The starting design is a 125-residue nanobody aimed at TraF, a conjugal transfer protein from Enterobacteriaceae. It sits with CDR2 against a largely hydrophobic stretch of the target's strands, while CDR3 runs alongside one strand and forms backbone hydrogen bonds with it. Every structure and binding outcome here is a prediction, with no laboratory measurement behind it.

Target sequence: VNLKNYKLVLFMQSRCGYCQQFDPLLKRVTAQLGLDVFPYTLDGMGDVSFPDAIPATEAVIRDMWSNMRPVTPAAFLVEVNTLKTLPLLYGIVDEQTLRLRIDEGLGFANASGTGVKSKTGSEK

Starting nanobody: QVQLVESGGGSVQAGGSLRLSCAASGKTGSTALYGWFRQAPGKEREGVAALLRIIDLTYYADSVKGRFTVSLDNAKNTVYLQMNSLKPEDTALYYCAARGGFIGANTKASNFDYWGQGTQVTVSA

Computed backbone of the complex, before any changes:
């Protein structure tokens, strides 16, 4: 699996205790895997792990989370070639679970992405 | 509710360029994914390009890679399709489409909630 074909979108808050525990773990694991992270902060500030986290506007929060109260940390996987998005986690998880969720997400994206044969077949 | 209005279509010689525009209005702050589709007479509608707004990530069909570029001007709520090195095979009615939600997005036509009326592109040999 080519991890350059995937991006991870993180929703976090600098003042979130769970995020303070999770963000260093996520940064380390994703760096080891070569998986790019796009962090959004819901409280306007990044943290040590993601100092340049992008402030989520009220409009973005409402549109992404609709009538739900945002949960942090939350992470989503995006496949670059299809723009498929899928949730990986809502709330903190340990390292073993994080790696499993990423692997399952990559497997799900690949299973759905086996349409590569289907797409090439239609183009023939 | 989002309304999409395409413009910029027309006739051009092979090798030429056109830039399509899609003006979005209404509740546009909730649109996570924009797409361009096309349909030639007697053929099925096909995806051409798409843009996932939150991370500015783009998709292109193999037939247009390197020739077409999709972009978004957030200030104007307008998505563009720059079409270069046009071929007669690119002749089609081009549609702009948008999807409201980020979660579960993909580039299939059934995944898009809002559609424009289409703008005709004709490429002569």
């Amino acid at each position: 699996v080519n991890l350059k074909n995937y991006k991870l979108v993180l929703f976090m808050q600098s003042r979130c205790g769970y995020c303070q525990q999770f963000d260093p773990l996520l940064k380390r694991v994703t760096a080891q895997l070569g998986l790019d992270v796009f962090p959004y902060t819901l409280d306007g500030m990044g943290d040590v792990s993601f100092p340049d986290a992008i402030p989520a506007t009220e409009a973005v929060i409402r549109d992404m989370w609709s009538n739900m109260r945002p949960v942090t940390p939350a992470a989503f996987l995006v496949e670059v070639n299809t723009l498929k998005t899928l949730p990986l986690l809502y709330g903190i998880v340990d390292e073993q679970t994080l790696r499993l969720r990423i692997d399952e997400g990559l497997g799900f994206a690949n299973a759905s992405g086996t349409g590569v044969k289907s797409k090439t077949g239609s183009e023939k | 509710q989002v309304q999409l209005v395409e413009s910029g279509g027309g006739s051009v010689q092979a090798g030429g360029s056109l830039r399509l525009s899609c003006a979005a209005s209404g509740k546009t702050g909730s649109t996570a994914l924009y797409g361009w589709f096309r349909q030639a007479p007697g053929k099925e509608r096909e995806g051409v390009a798409a843009l996932l707004r939150i991370i500015d990530l783009t998709y292109y069909a193999d037939s247009v890679k390197g020739r077409f570029t999709v972009s978004l001007d957030n200030a104007k709520n307008t998505v563009y399709l720059q079409m270069n090195s046009l071929k007669p095979e690119d002749t089609a009615l081009y549609y702009c489409a948008a999807r409201g939600g980020f979660i579960g997005a993909n580039t299939k036509a059934s995944n898009f909630d809002y559609w424009g009326q289409g703008t005709q592109v004709t490429v002569s040999a």

Residues are numbered sequentially along each chain, not by an antibody scheme. Each round makes one mutation in the nanobody and compares it with the parent, the best design up to that point.

Round 1. G104 in CDR3 hydrogen-bonds through its backbone to target T85. What does G104->P do?

Result: Computed binding goes down sharply, and the variant cannot be placed reliably on the target. Proline has no amide hydrogen to donate and restricts the backbone, so it probably disrupts the pairing with the target strand. The parent stays.

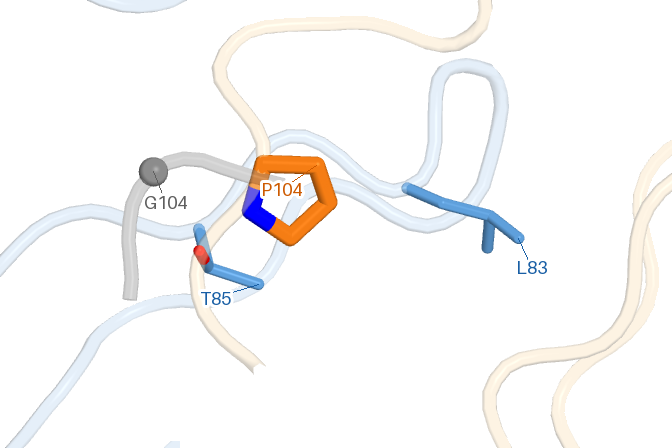
Close-up of G104->P laid onto the parent's pose near target L83 and T85, with the old side chain gray, the new one orange and target residues blue. These views use one predicted model apiece and draw its polar contacts as dashes; a bond that most other predictions lack is treated as absent in the text.

Round 2. T107 in CDR3 hydrogen-bonds to the backbone of target T82 and rests against L83. How does T107->W fare?

Result: The mutation is disfavored by the calculation and is dropped. No dependable pose emerges, but the large indole may not fit so close to the target's backbone.

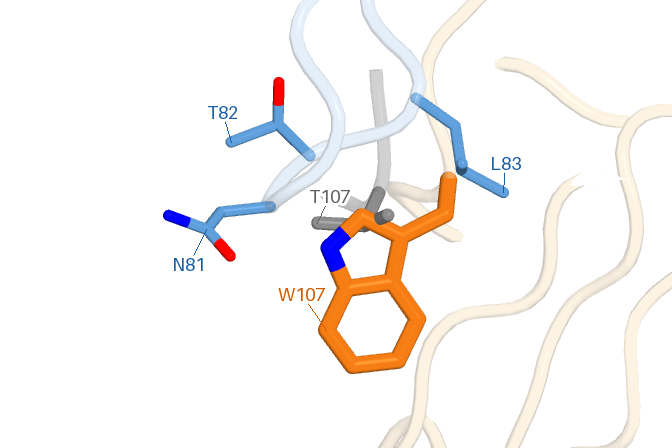
Close-up of T107->W with target N81, T82 and L83.

Round 3. With the same T107 contacts to target T82 and L83 as the starting point, what happens with T107->V?

Result: Computed binding is essentially unchanged, and the parent is kept. Valine retains the backbone hydrogen bond to target T82 and touches both T82 and L83. It has threonine's shape without the hydroxyl, which suggests that size matters more here than polarity.

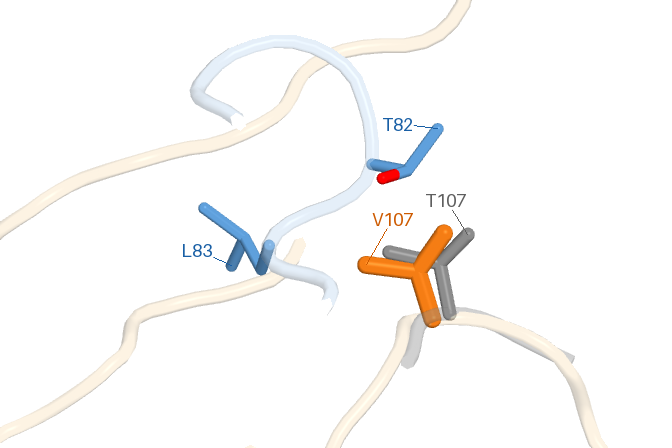
Close-up of T107->V with target T82 and L83.

Round 4. I55 in CDR2 lies against target K7, V9, F38 and V78. What is the effect of I55->L?

Result: The variant outperforms the parent in silico and replaces it. Leucine touches the same target residues, and nanobody F102 gains contact with target D63. The contacts do not clearly explain the gain, though branching farther from the backbone may suit this greasy patch.

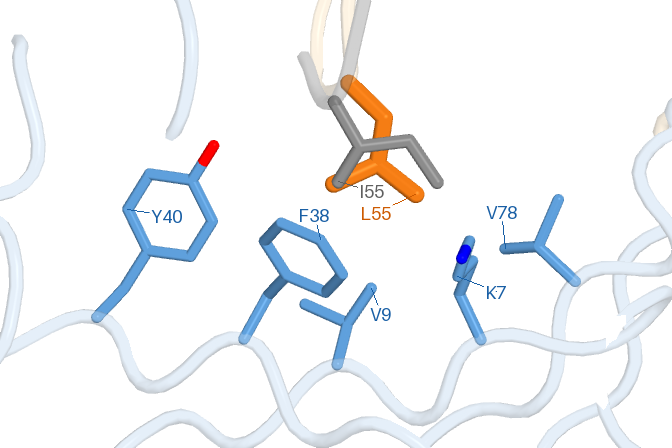
Close-up of I55->L with target K7, V9, F38, Y40 and V78.

Round 5. A32 in CDR1 touches D63 on a target helix. How does A32->H compare?

Result: It is predicted to diminish binding, so alanine stays. Histidine touches target V60 as well as D63, and nanobody L52 picks up target L83. However, D63 loses its salt bridge with nanobody R53 and its backbone hydrogen bond and packing with nanobody F102. The ring probably crowds out these partners.

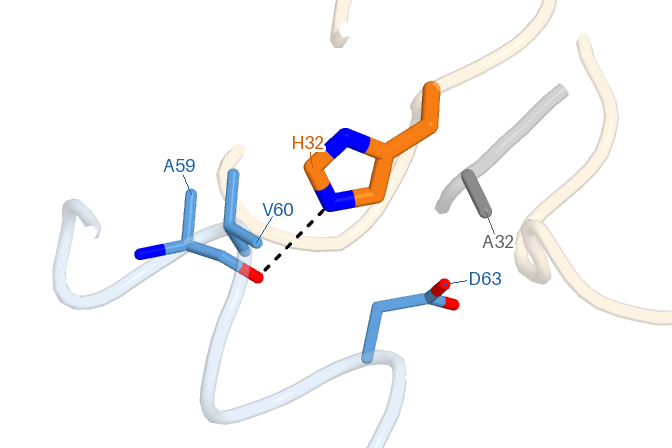
Close-up of A32->H with target A59, V60 and D63.

Round 6. A50 in CDR2 only grazes target L83. What follows from A50->Y?

Result: The calculation strongly disfavors it and finds no trustworthy arrangement of the complex. A light contact need not mean spare room, and tyrosine may push against the target or the nanobody's own loops. The parent stands.

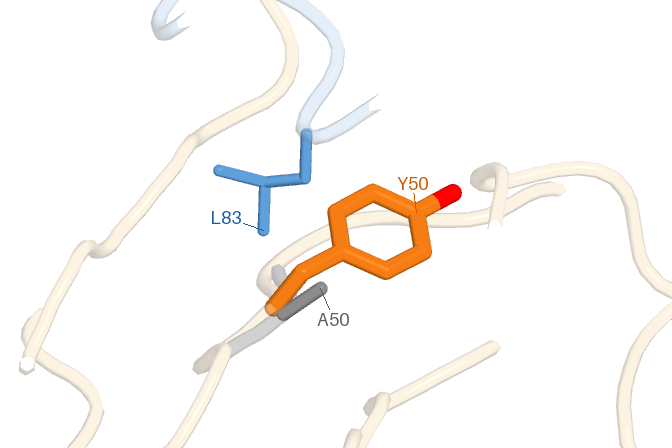
Close-up of A50->Y laid onto the parent's pose near target L83.

Round 7. N106 in CDR3 makes faint contact with target T82, L83 and K84. What does N106->K bring?

Result: Computed binding drops steeply, leaving the pose uncertain, and the mutation is discarded. A positive charge beside target K84 could be repelled, or asparagine may help shape the loop.

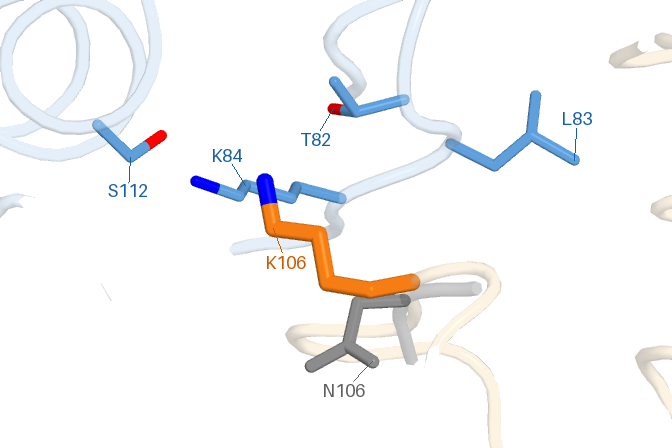
Close-up of N106->K laid onto the parent's pose near target T82, L83, K84 and S112.

Round 8. I54 in CDR2 nestles against target F11, Y40, V60 and M64, and its backbone hydrogen-bonds to Y40. How does I54->D turn out?

Result: It is predicted to destabilize the complex severely, and no credible pose is found. Aspartate would give up hydrophobic packing and put a charge among nonpolar side chains, a likely reason for the loss. Isoleucine remains.

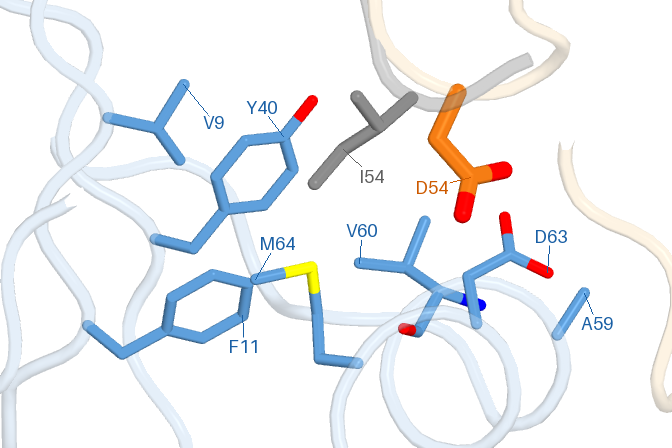
Close-up of I54->D laid onto the parent's pose near target F11, Y40, V60 and M64.

Round 9. S30 in CDR1 brushes target R62 and D63. Where does S30->T leave the design?

Result: Predicted binding holds about level, and the parent is retained. Threonine meets target V60 and D63, while nanobody F102 gains target V9 and F11. The salt bridge to target D63 passes from nanobody R53 to K27, and nanobody A32 and I54 lose target D63 and V60, respectively. The gains and losses appear to cancel.

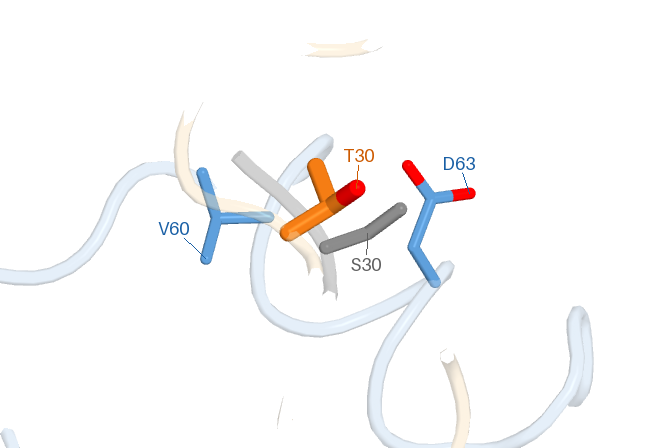
Close-up of S30->T with target V60 and D63, the old binder laid onto the new pose.

Round 10. In the current parent, G104 meets the target through a backbone hydrogen bond to T85. What comes of G104->Y?

Result: Computed binding goes up by a large margin, and this variant becomes the parent. Tyrosine pairs backbone to backbone with target T85 and adds contacts with L86, P87 and G121. Nanobody L55 gains packing and a backbone hydrogen bond with target Y40, while I54 loses target M64. Unlike proline, tyrosine keeps its amide hydrogen, and its ring probably helps by covering surface that glycine leaves bare.

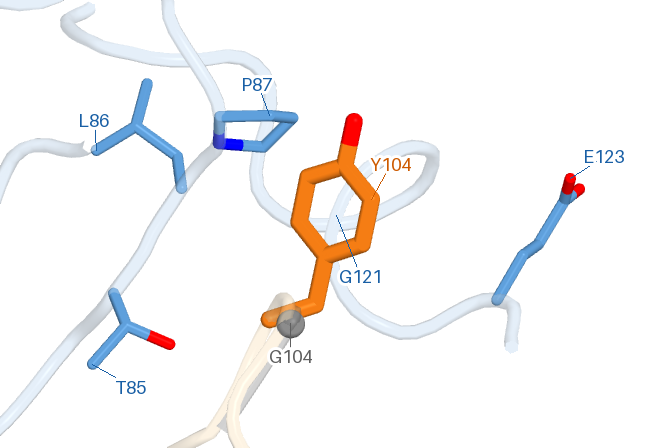
Close-up of G104->Y with target T85, L86, P87, G121 and E123.

Round 11. L52 in CDR2 lightly touches target V78, L83 and T85. What difference does L52->I make?

Result: The variant underperforms badly in silico, with no well-defined pose, so leucine stays. The parent's slight contacts do not account for so large a fall. Branching next to the backbone may disturb the shape of CDR2.

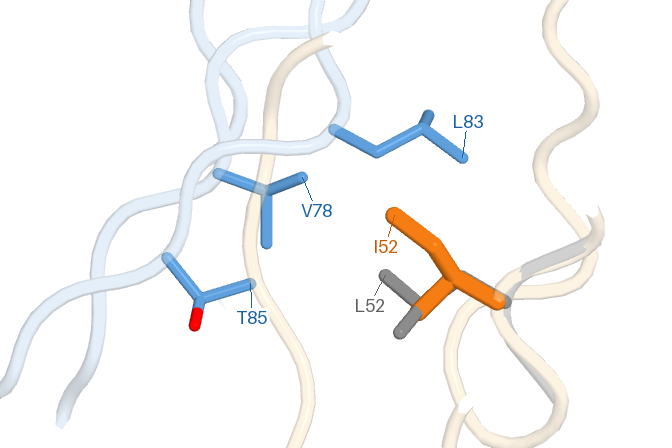
Close-up of L52->I laid onto the parent's pose near target V78, L83 and T85.

Round 12. I103 in CDR3 sits against target F76 and P87. What is the outcome of I103->Y?

Result: Computed binding goes down, and the parent is kept. Tyrosine still touches target F76, reaches M64 and Y90, and hydrogen-bonds to the M64 backbone, but it leaves P87. Nanobody L55 trades packing with target Y40 for V78, and F102 loses packing with target D63. The longer side chain may gain its contacts by shifting its neighbors.

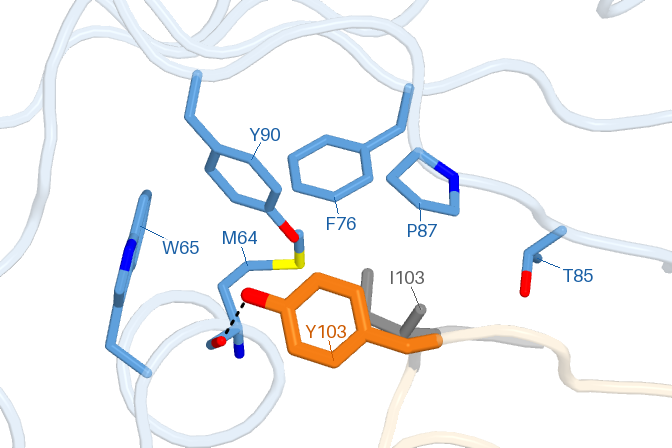
Close-up of I103->Y with target M64, F76, P87 and Y90.

Round 13. A105 in CDR3 lies against target T85 and shares backbone hydrogen bonding with it. How does A105->I perform?

Result: A large loss of binding is predicted, and alanine is retained. Isoleucine keeps the same contacts with target T85, while nanobody L55 and F102 lose packing with target Y40 and D63, respectively. Round 12 shows those same losses with a smaller penalty, so they do not explain the size of this one. The added bulk may strain the loop.

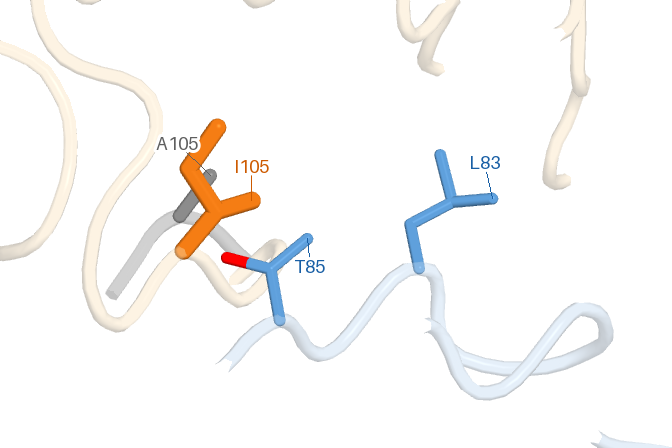
Close-up of A105->I with target L83 and T85.

Round 14. G29 in CDR1 has no consistent contact with the target. What results from G29->W?

Result: The calculation shows no real preference, and the parent stays. Tryptophan touches target S66 and forms a backbone hydrogen bond with R62, and nanobody S30 gains a hydrogen bond to target D63. These contacts probably lie at the exposed rim, where they add little.

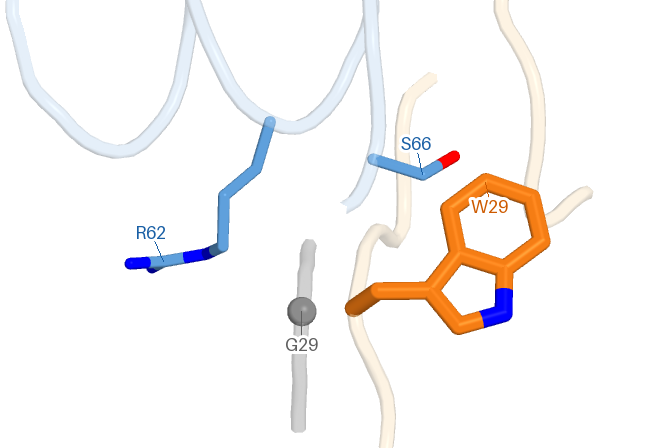
Close-up of G29->W with target R62 and S66.

Round 15. R53 in CDR2 lies along target A59 and V60 and forms a salt bridge with D63. What does R53->V do?

Result: The mutation is predicted to destabilize the complex and is not kept. Valine makes no lasting contact with the target. Nanobody L52 gains target L83 and T85, and I54 takes over the backbone hydrogen bond to target Y40 from L55. L55 also loses its packing there, as F102 does with target D63. A short, uncharged side chain apparently cannot replace arginine's reach and charge.

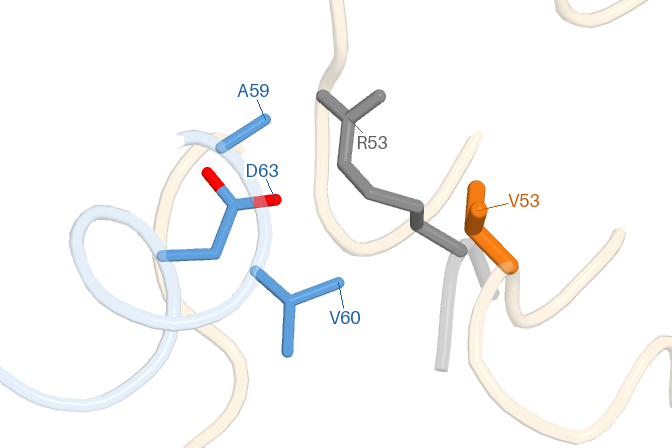
Close-up of R53->V with target A59, V60 and D63.

The best design overall is the round 10 variant, carrying I55->L and G104->Y. It far outperforms the starting nanobody in silico, and its interface is predicted with confidence.

Final nanobody: QVQLVESGGGSVQAGGSLRLSCAASGKTGSTALYGWFRQAPGKEREGVAALLRILDLTYYADSVKGRFTVSLDNAKNTVYLQMNSLKPEDTALYYCAARGGFIYANTKASNFDYWGQGTQVTVSA

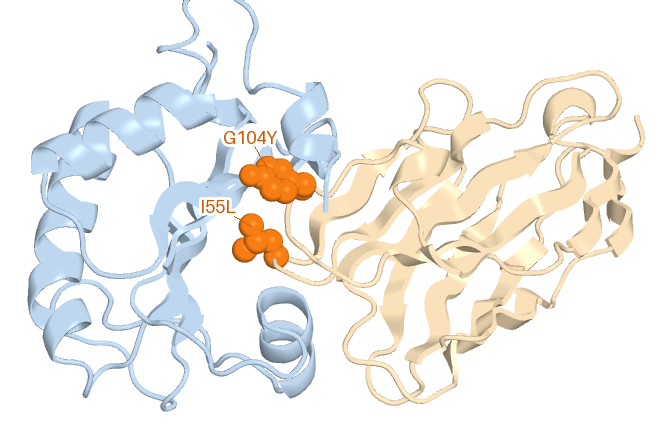
The whole final complex, with the target pale blue, the nanobody pale orange and the side chains changed by I55->L and G104->Y as orange spheres.

The predictions favor a binder whose CDR3 pairs with the target strand at T85. Nanobody F102 anchors this loop among target M64, F76, V78 and T85. Beside it, the calculation prefers isoleucine at 103, tyrosine at 104 to cover target L86 and P87, and a small alanine at 105. At nanobody position 107, threonine and valine serve about equally well against target L83.

In CDR2, the predictions favor hydrophobic side chains of particular shapes: leucine at 52, isoleucine at 54 against target V9, F11, Y40 and V60, and leucine at 55 against target K7, V9, F38 and Y40. Nanobody L57 and Y59 also cover target L83, though neither is varied here. Target D63 appears to want a positive partner, which nanobody R53 supplies.

In the nanobody, the predictions argue against proline at 104, a negative charge at 54, lysine at 106, isoleucine at 52, valine at 53, and the bulkier residues tried at 32, 50, 103, 105 and 107. The extra contacts made from positions 29 and 30 bring no computed benefit.